# An antibody Fv against a Fusobacterium DUF3310 protein

The target was a DUF3310 domain-containing protein from Fusobacterium.

Target sequence: MQENPINPNHYKIIIKGNEYEVKDVIEAVIKDIKGIKAGYIFNVLKYVFRAEKKNKKQDYEKAREYLDYIINNYKEEE

Starting Fv: VH: EVQLQQSGAELVRPGASVKLSCTASGFNFTRYDLHWVKQRPEQGLEWIGRIYPNNGKTRYAPKFQDKATITADTSSNTAYLQLSSLTSEDTAVYYCTRGLEYSPGTMDYWGQGTTLTVSS VL: DIQMTQTTSSLSASLGDRVTISCRASQDIDFDINWYQQKPDGTVKLLIYYASNLASGVPSRFSGSGSGTDYSLTISNLEQEDIATYFCQQDDMYPSTFGGGTKVEIK

Here is the predicted structure of the unmutated complex.
Amino acid sequence: MQENPINPNHYKIIIKGNEYEVKDVIEAVIKDIKGIKAGYIFNVLKYVFRAEKKNKKQDYEKAREYLDYIINNYKEEE
Amino acid sequence: EVQLQQSGAELVRPGASVKLSCTASGFNFTRYDLHWVKQRPEQGLEWIGRIYPNNGKTRYAPKFQDKATITADTSSNTAYLQLSSLTSEDTAVYYCTRGLEYSPGTMDYWGQGTTLTVSS
Amino acid sequence: DIQMTQTTSSLSASLGDRVTISCRASQDIDFDINWYQQKPDGTVKLLIYYASNLASGVPSRFSGSGSGTDYSLTISNLEQEDIATYFCQQDDMYPSTFGGGTKVEIK
Repeated sequence: MQENPINPNHYKIIIKGNEYEVKDVIEAVIKDIKGIKAGYIFNVLKYVFRAEKKNKKQDYEKAREYLDYIINNYKEEE
Repeated sequence: EVQLQQSGAELVRPGASVKLSCTASGFNFTRYDLHWVKQRPEQGLEWIGRIYPNNGKTRYAPKFQDKATITADTSSNTAYLQLSSLTSEDTAVYYCTRGLEYSPGTMDYWGQGTTLTVSS
Repeated sequence: DIQMTQTTSSLSASLGDRVTISCRASQDIDFDINWYQQKPDGTVKLLIYYASNLASGVPSRFSGSGSGTDYSLTISNLEQEDIATYFCQQDDMYPSTFGGGTKVEIK
């Protein structure tokens, strides 16, 4: 099953002078997270990282929606 | 099999309110966003809004903010669209749709549509 | 609001033709575009999501492409059952919005 694929528009971030693709940073964070939760976390981070460069408040609201999906479906024994 | 069964055609007078229903089966009702979409021949498809039945949270297009109310009843797996202060502009086919679990704004199943006619 | 424009409202093509339907967004939508097929009887089906992903059960002759503001849906080998109206939809920004539709007919 393929998650909603993330095709970033080449957003970049600078960490201590080095440039990274946002998608690569997010993938590193979620690499060991399984299933649909990984897709939700990917979207939370995507929207937060791009918000000030793109859709501003709406992107933060979208990130909150994905957090709601995570919280409302979270199973503690995993 | 995923199904979204919508209520039957409505003929109503201007100024009235109407409540359209959409009953879901074949999937976990609380895990998926449900959307309502309006279709008129000359204006095409218009997104009205959506609800996440798990927590009841809604989002509306600004155009429909004061026209539409979306609710869901998790005990009957039914979503509702209430339209108020009806005018001829509300004459349309209304679709209930399901959002993909991991892409909730993508509508992977559509109900059969409900025709609403607002006429004197 | 993001306006989605399908400048071709109707097109005619022969069976077996390659058909391309275009959709332009009024601002960058970051691949967040879906394509839907509406049959003459009103039934609607998801074809493509997030610009290029084929929805479950959709024939491989359908594909999507594009970036930024310009996207397209391609039918590589037009079949009789593909007579329908095709809509694009962006979900990058609320409110989600649809293109005006492109009706495909067999000539």

No experiments were involved: all structures and binding outcomes were computed. H: and L: mark the antibody's heavy and light chains, each numbered sequentially, and unprefixed residues belong to the target.

The starting design sat on a mostly helical surface. CDR-H2 presented H:R50, H:K57 and H:R59 to the acidic E61, E65 and D68, while L:D28, L:D30 and L:D92 paired with the basic R50 and K54. CDR-H3 lay against I36, Y40, Y66 and Y69. This design was the first reference, meaning the best so far, on which variants were built and against which they were judged.

## 1. H:P104R, L:D30F and L:N53D

With H:P104R, L:D30F and L:N53D, predicted binding weakened sharply. L:F30 packed against Y11, F42 and K46 but gave up the salt bridge to R50. H:R104 kept contact with Y66 and Y69 and reached the backbone of E65, while L:D53 made no steady contact. The lost charge pair or the bulky arginine may have outweighed the new packing.

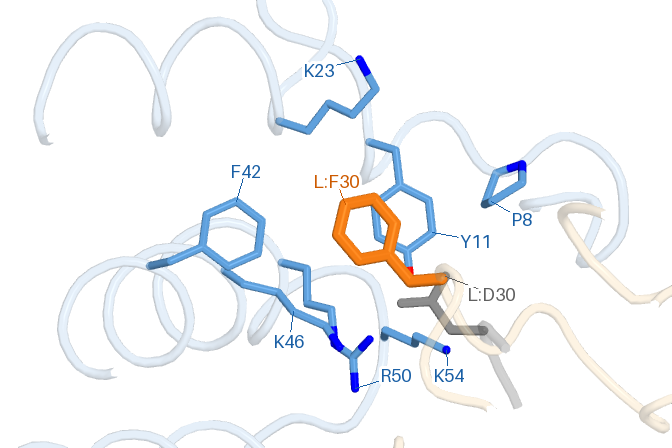
L:D30F near Y11, F42, K46 and R50, with the old side chain gray, the new one orange and target residues blue. Throughout, dashed lines are the polar contacts of just the one model drawn; the discussion ignores those that don't recur across predictions.

## 2. L:I33L

For L:I33L, the prediction was essentially unchanged. Neither isomer made steady contact with the target. The salt bridge from H:R59 to E65 disappeared elsewhere, at no evident cost.

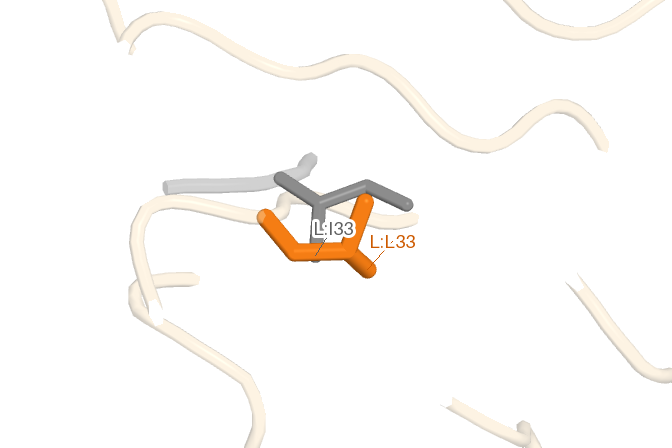
L:I33L, with no target residue close enough to draw.

## 3. L:Y49L

The L:Y49L variant's affinity was estimated to be close to the reference's. This framework position had no lasting target contact with either side chain, so the ring appeared dispensable.

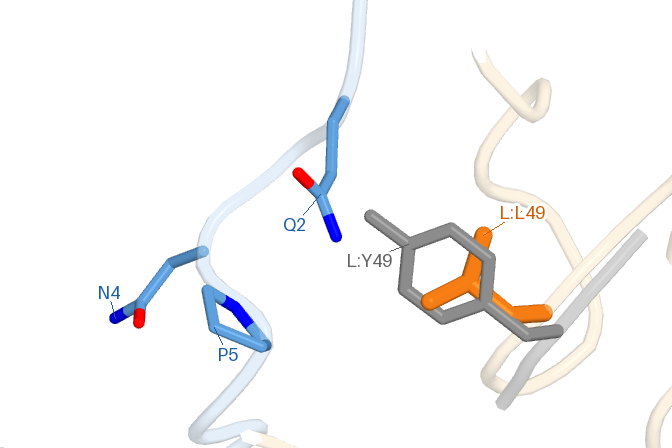
L:Y49L with Q2, N4 and P5.

## 4. H:S103P

With H:S103P, predicted binding improved, and the variant became the reference. Serine and proline both only grazed Y66, but the neighbouring H:Y102 gained packing against G39 and Y40 and a hydrogen bond to N43. Proline restricts the backbone, so it plausibly held CDR-H3 in a shape that seated this tyrosine better.

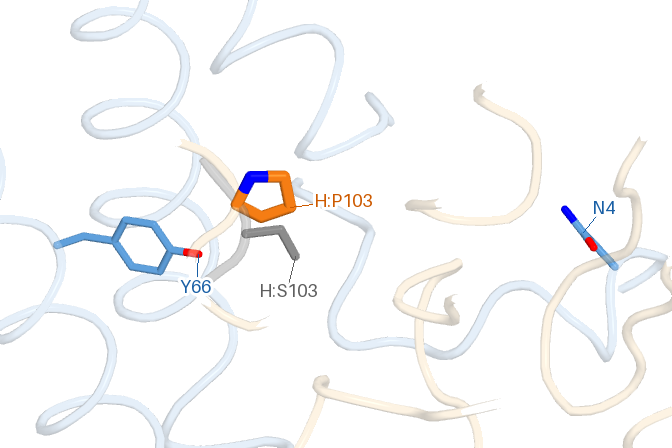
H:S103P with N4 and Y66.

## 5. H:L34M

H:L34M left computed binding about level with the reference. Neither hydrophobic side chain engaged the target. Nearby, H:R31 formed a hydrogen bond to N73 without noticeable benefit.

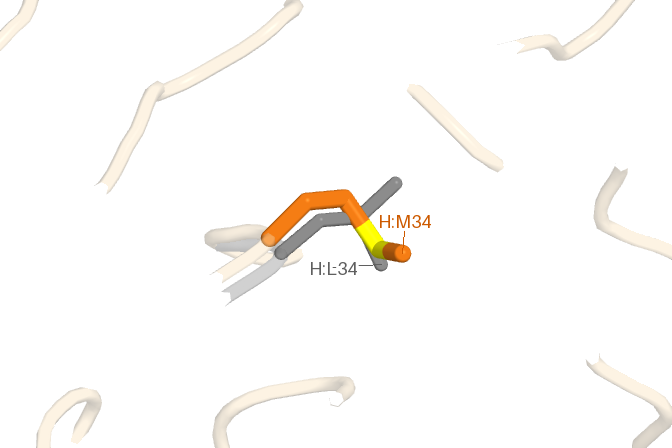
H:L34M, with no target residue within drawing range.

## 6. H:R31E, L:D30K and L:M93L

The variant combining H:R31E, L:D30K and L:M93L was estimated to bind far more weakly, and could not be placed reliably. In the reference, H:R31 lay near the like-charged K75, L:M93 packed on N55, and L:D30 touched Y11 and paired with K46. A lysine facing that basic patch was a likely liability, though it was not tested alone.

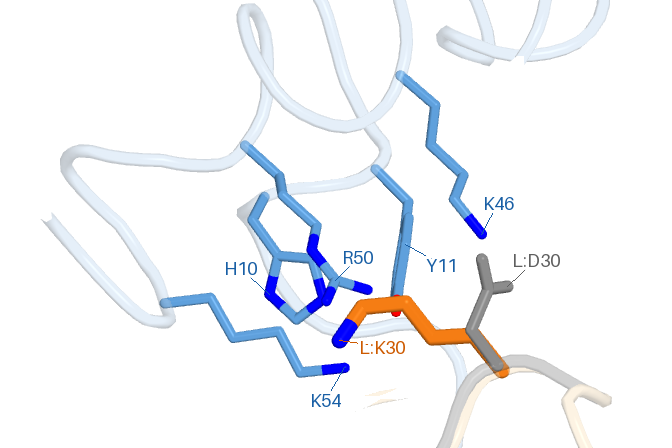
L:D30K overlaid on the earlier pose, near Y11, K46, R50 and K54.

## 7. H:E101N

With H:E101N, predicted binding fell steeply. The glutamate had packed on I36 and made a backbone hydrogen bond with Y40. Asparagine lost both, resting against Y40 and Y69 instead, and the contacts of H:D33 with Y69 and L:D28 with Y11 also suffered. With no salt bridge involved, glutamate's longer reach may have been what mattered.

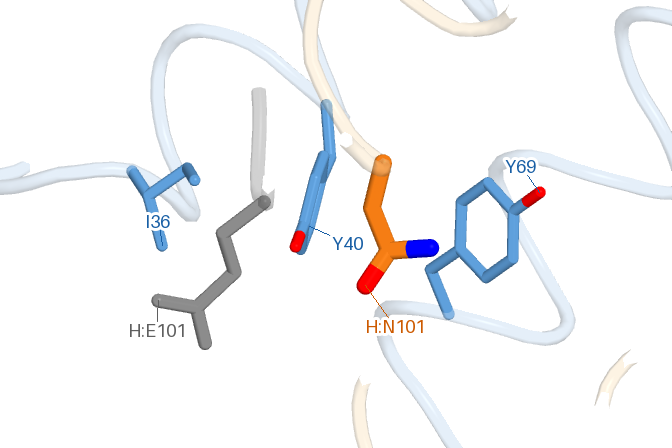
H:E101N with I36, Y40 and Y69.

## 8. L:D30N, L:D91S and L:D92L

For L:D30N, L:D91S and L:D92L together, the prediction was much poorer, with no dependable pose. L:D30 had paired with K46 and L:D92 with R50 and K54, while L:D91 made a backbone hydrogen bond with K62. Stripping so much negative charge from loops facing a basic surface probably undermined the fit.

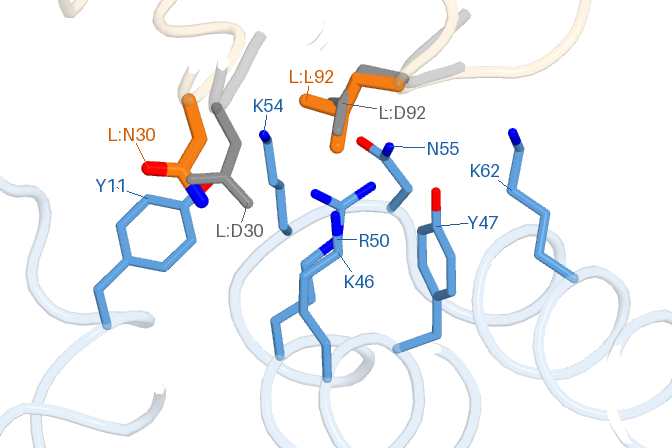
L:D92L and L:D30N overlaid on the earlier pose, near K46, R50, K54 and K62.

## 9. H:E101D, L:D28V and L:Y94S

The affinity of the H:E101D, L:D28V and L:Y94S variant was estimated to be far below the reference's, and its placement was uncertain. The substitutions shortened the side chain on I36, removed a carboxylate paired with K54, and deleted a ring lying against Q58, K62 and E65. Any of these could have contributed.

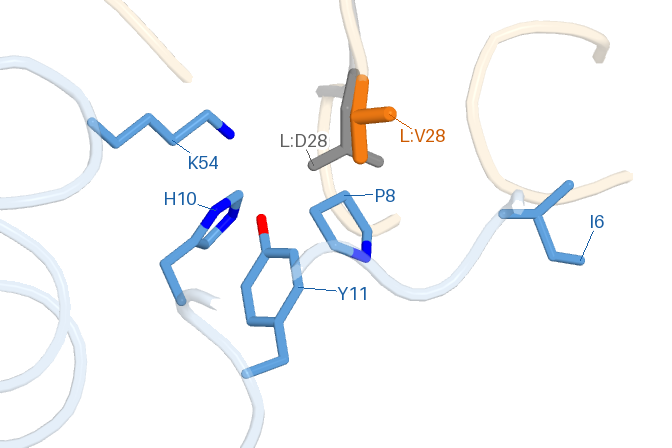
L:D28V overlaid on the earlier pose, near H10, Y11 and K54.

## 10. H:R31N

With H:R31N, predicted binding held steady. Asparagine removed the positive charge near K75 but only brushed N73, suggesting that this charge mattered little either way.

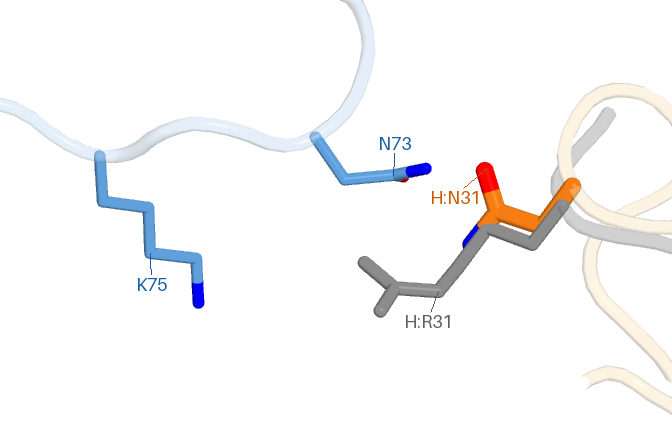
H:R31N with N73 and K75.

## 11. L:Y94Q

L:Y94Q weakened computed binding. Glutamine preserved the backbone hydrogen bond with Q58 and the hydrogen bond to E65, but lost the packing against Q58, K62 and E65. A new hydrogen bond from L:Q27 to N55 did not compensate. The ring's broad surface therefore seemed to supply something that polar contacts could not.

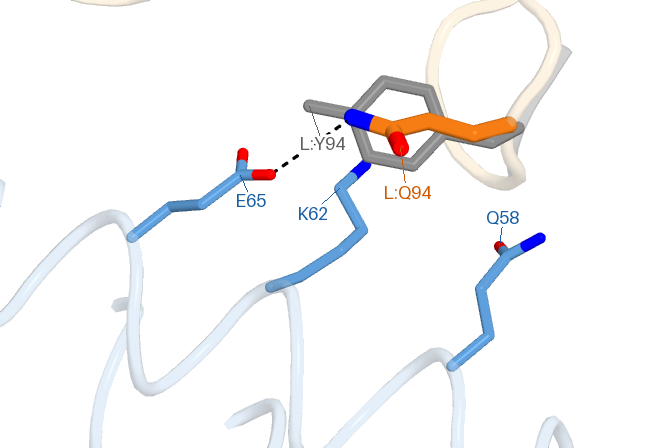
L:Y94Q with Q58, K62 and E65.

## 12. H:R31S, H:Y102L and L:D92Y

The variant carrying H:R31S, H:Y102L and L:D92Y was estimated to bind much more weakly, and no convincing pose emerged. H:Y102 had packed against I36, G39, Y40 and Y66 and hydrogen-bonded to N43, which a leucine side chain cannot do. Tyrosine at L:92 could not form the salt bridges to R50 and K54. Both were likelier culprits than H:R31S, given the earlier tolerance of asparagine there.

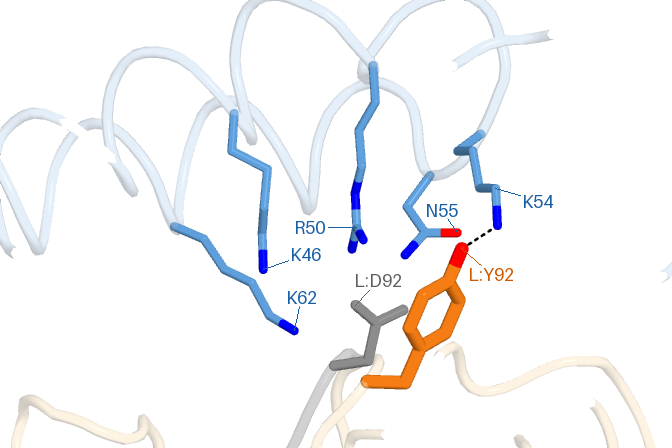
L:D92Y with K46, R50, K54, N55 and K62.

## 13. H:Y52L, L:D92S and L:Y94N

With H:Y52L, L:D92S and L:Y94N, predicted binding dropped heavily, and the pose shifted. H:L52 still packed on Y69 but lost N72 and the hydrogen bond to N73. L:S92 and L:N94 barely reached the target. Untouched residues also lost salt bridges to E61, K54 and K46, suggesting that the whole interface had loosened.

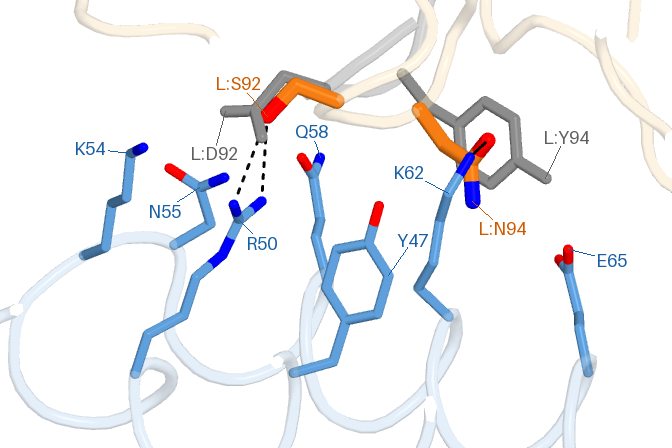
L:D92S and L:Y94N with R50, K54, Q58, K62 and E65.

## 14. H:N54G, H:P104T and L:I33L

For H:N54G, H:P104T and L:I33L together, the prediction improved, and this variant became the reference. Threonine kept proline's packing on Y66 and Y69 while adding hydrogen bonds to both. H:G54 surrendered most of the contact with N72, and L:L33 stayed off the target. Elsewhere, H:R31 engaged N73 and L:D30 lost its pairing with K46.

The threonine hydroxyl offered the most direct explanation, and L:I33L had been neutral earlier, but the individual contributions remained unresolved.

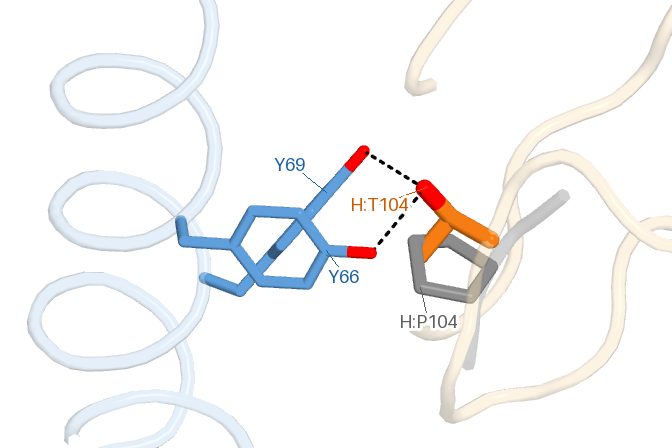
H:P104T with Y66 and Y69.

## 15. L:S52E

The L:S52E variant's estimated affinity stayed near the reference's. Neither residue at this CDR-L2 position held a target contact, so the added charge found no partner. The salt bridge from L:D28 to K54 lapsed without apparent penalty.

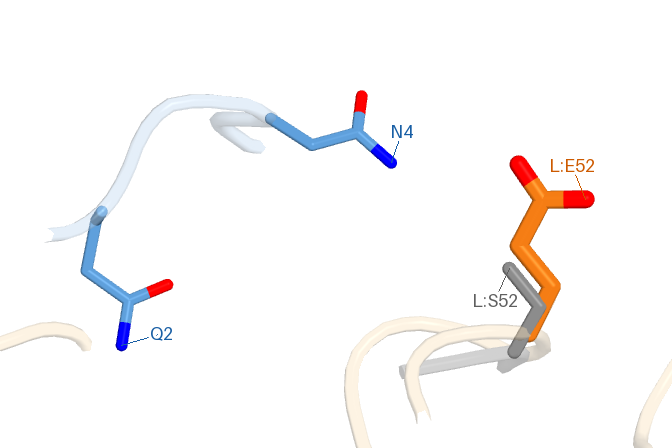
L:S52E with Q2 and N4.

## 16. H:R31P, H:T104I and L:D92V

With H:R31P, H:T104I and L:D92V, predicted binding weakened greatly. H:P31 lost the hydrogen bond to N73. H:I104 kept the packing and the backbone hydrogen bond with Y66, but lacked the hydroxyl that had bonded to both tyrosines. L:V92 lost the salt bridges to R50 and K54. A new pairing of L:D91 with K62 apparently could not offset these combined polar losses.

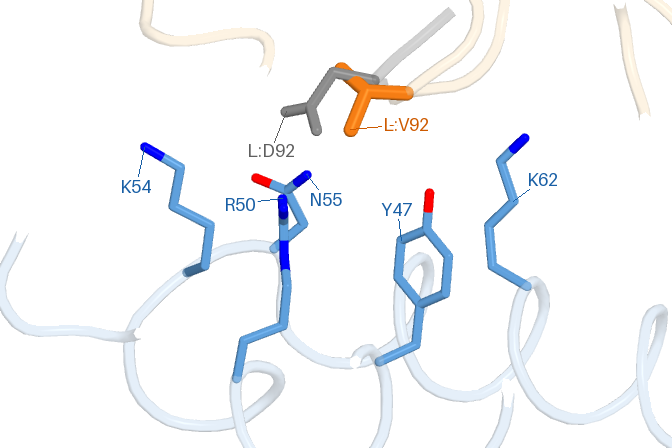
L:D92V with Y47, R50, K54, N55 and K62.

## The final design

Variant 14 was the best overall, carrying H:N54G, H:S103P, H:P104T and L:I33L. Its interface was confidently modelled, and its predicted binding was far better than the starting design's.

Final Fv: VH: EVQLQQSGAELVRPGASVKLSCTASGFNFTRYDLHWVKQRPEQGLEWIGRIYPGNGKTRYAPKFQDKATITADTSSNTAYLQLSSLTSEDTAVYYCTRGLEYPTGTMDYWGQGTTLTVSS VL: DIQMTQTTSSLSASLGDRVTISCRASQDIDFDLNWYQQKPDGTVKLLIYYASNLASGVPSRFSGSGSGTDYSLTISNLEQEDIATYFCQQDDMYPSTFGGGTKVEIK

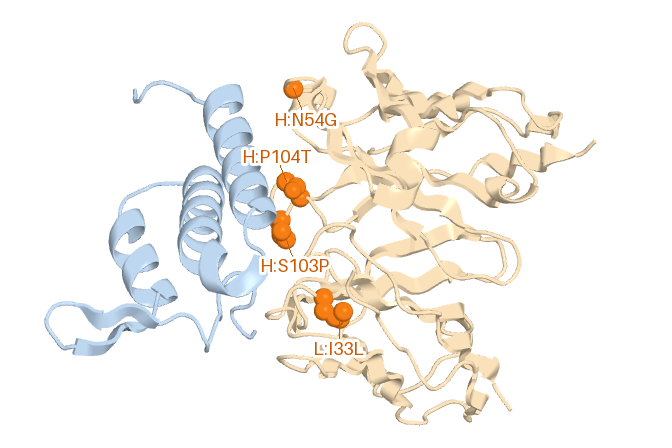
The final complex, with the target pale blue, the binder pale orange and side chains that differ from the start as orange spheres.

## What this target wants

The predictions favored a closely fitted CDR-H3: glutamate at H:101 against I36 and Y40, tyrosine at H:102 reaching N43, proline at H:103, and a small hydroxyl-bearing residue at H:104 against Y66 and Y69. Single substitutions supported the choices at H:101 and H:103, and likewise the tyrosine ring at L:94. The case for H:Y102, H:T104 and H:Y52, which lay against Y69 and N72, rested on contacts and combined changes.

The models also favored complementary charges, with light-chain aspartates facing K46, R50 and K54, and basic CDR-H2 residues facing E61, E65 and D68, though the latter were never varied. Every variant replacing L:D30 or L:D92 fared far worse, always alongside other substitutions.

By these predictions, a designer should avoid neutralizing or reversing those acidic residues, shortening H:E101, or trading interface tyrosines for smaller side chains. The changes tried singly at H:31, H:34, L:33, L:49 and L:52 were tolerated but brought no computed gain.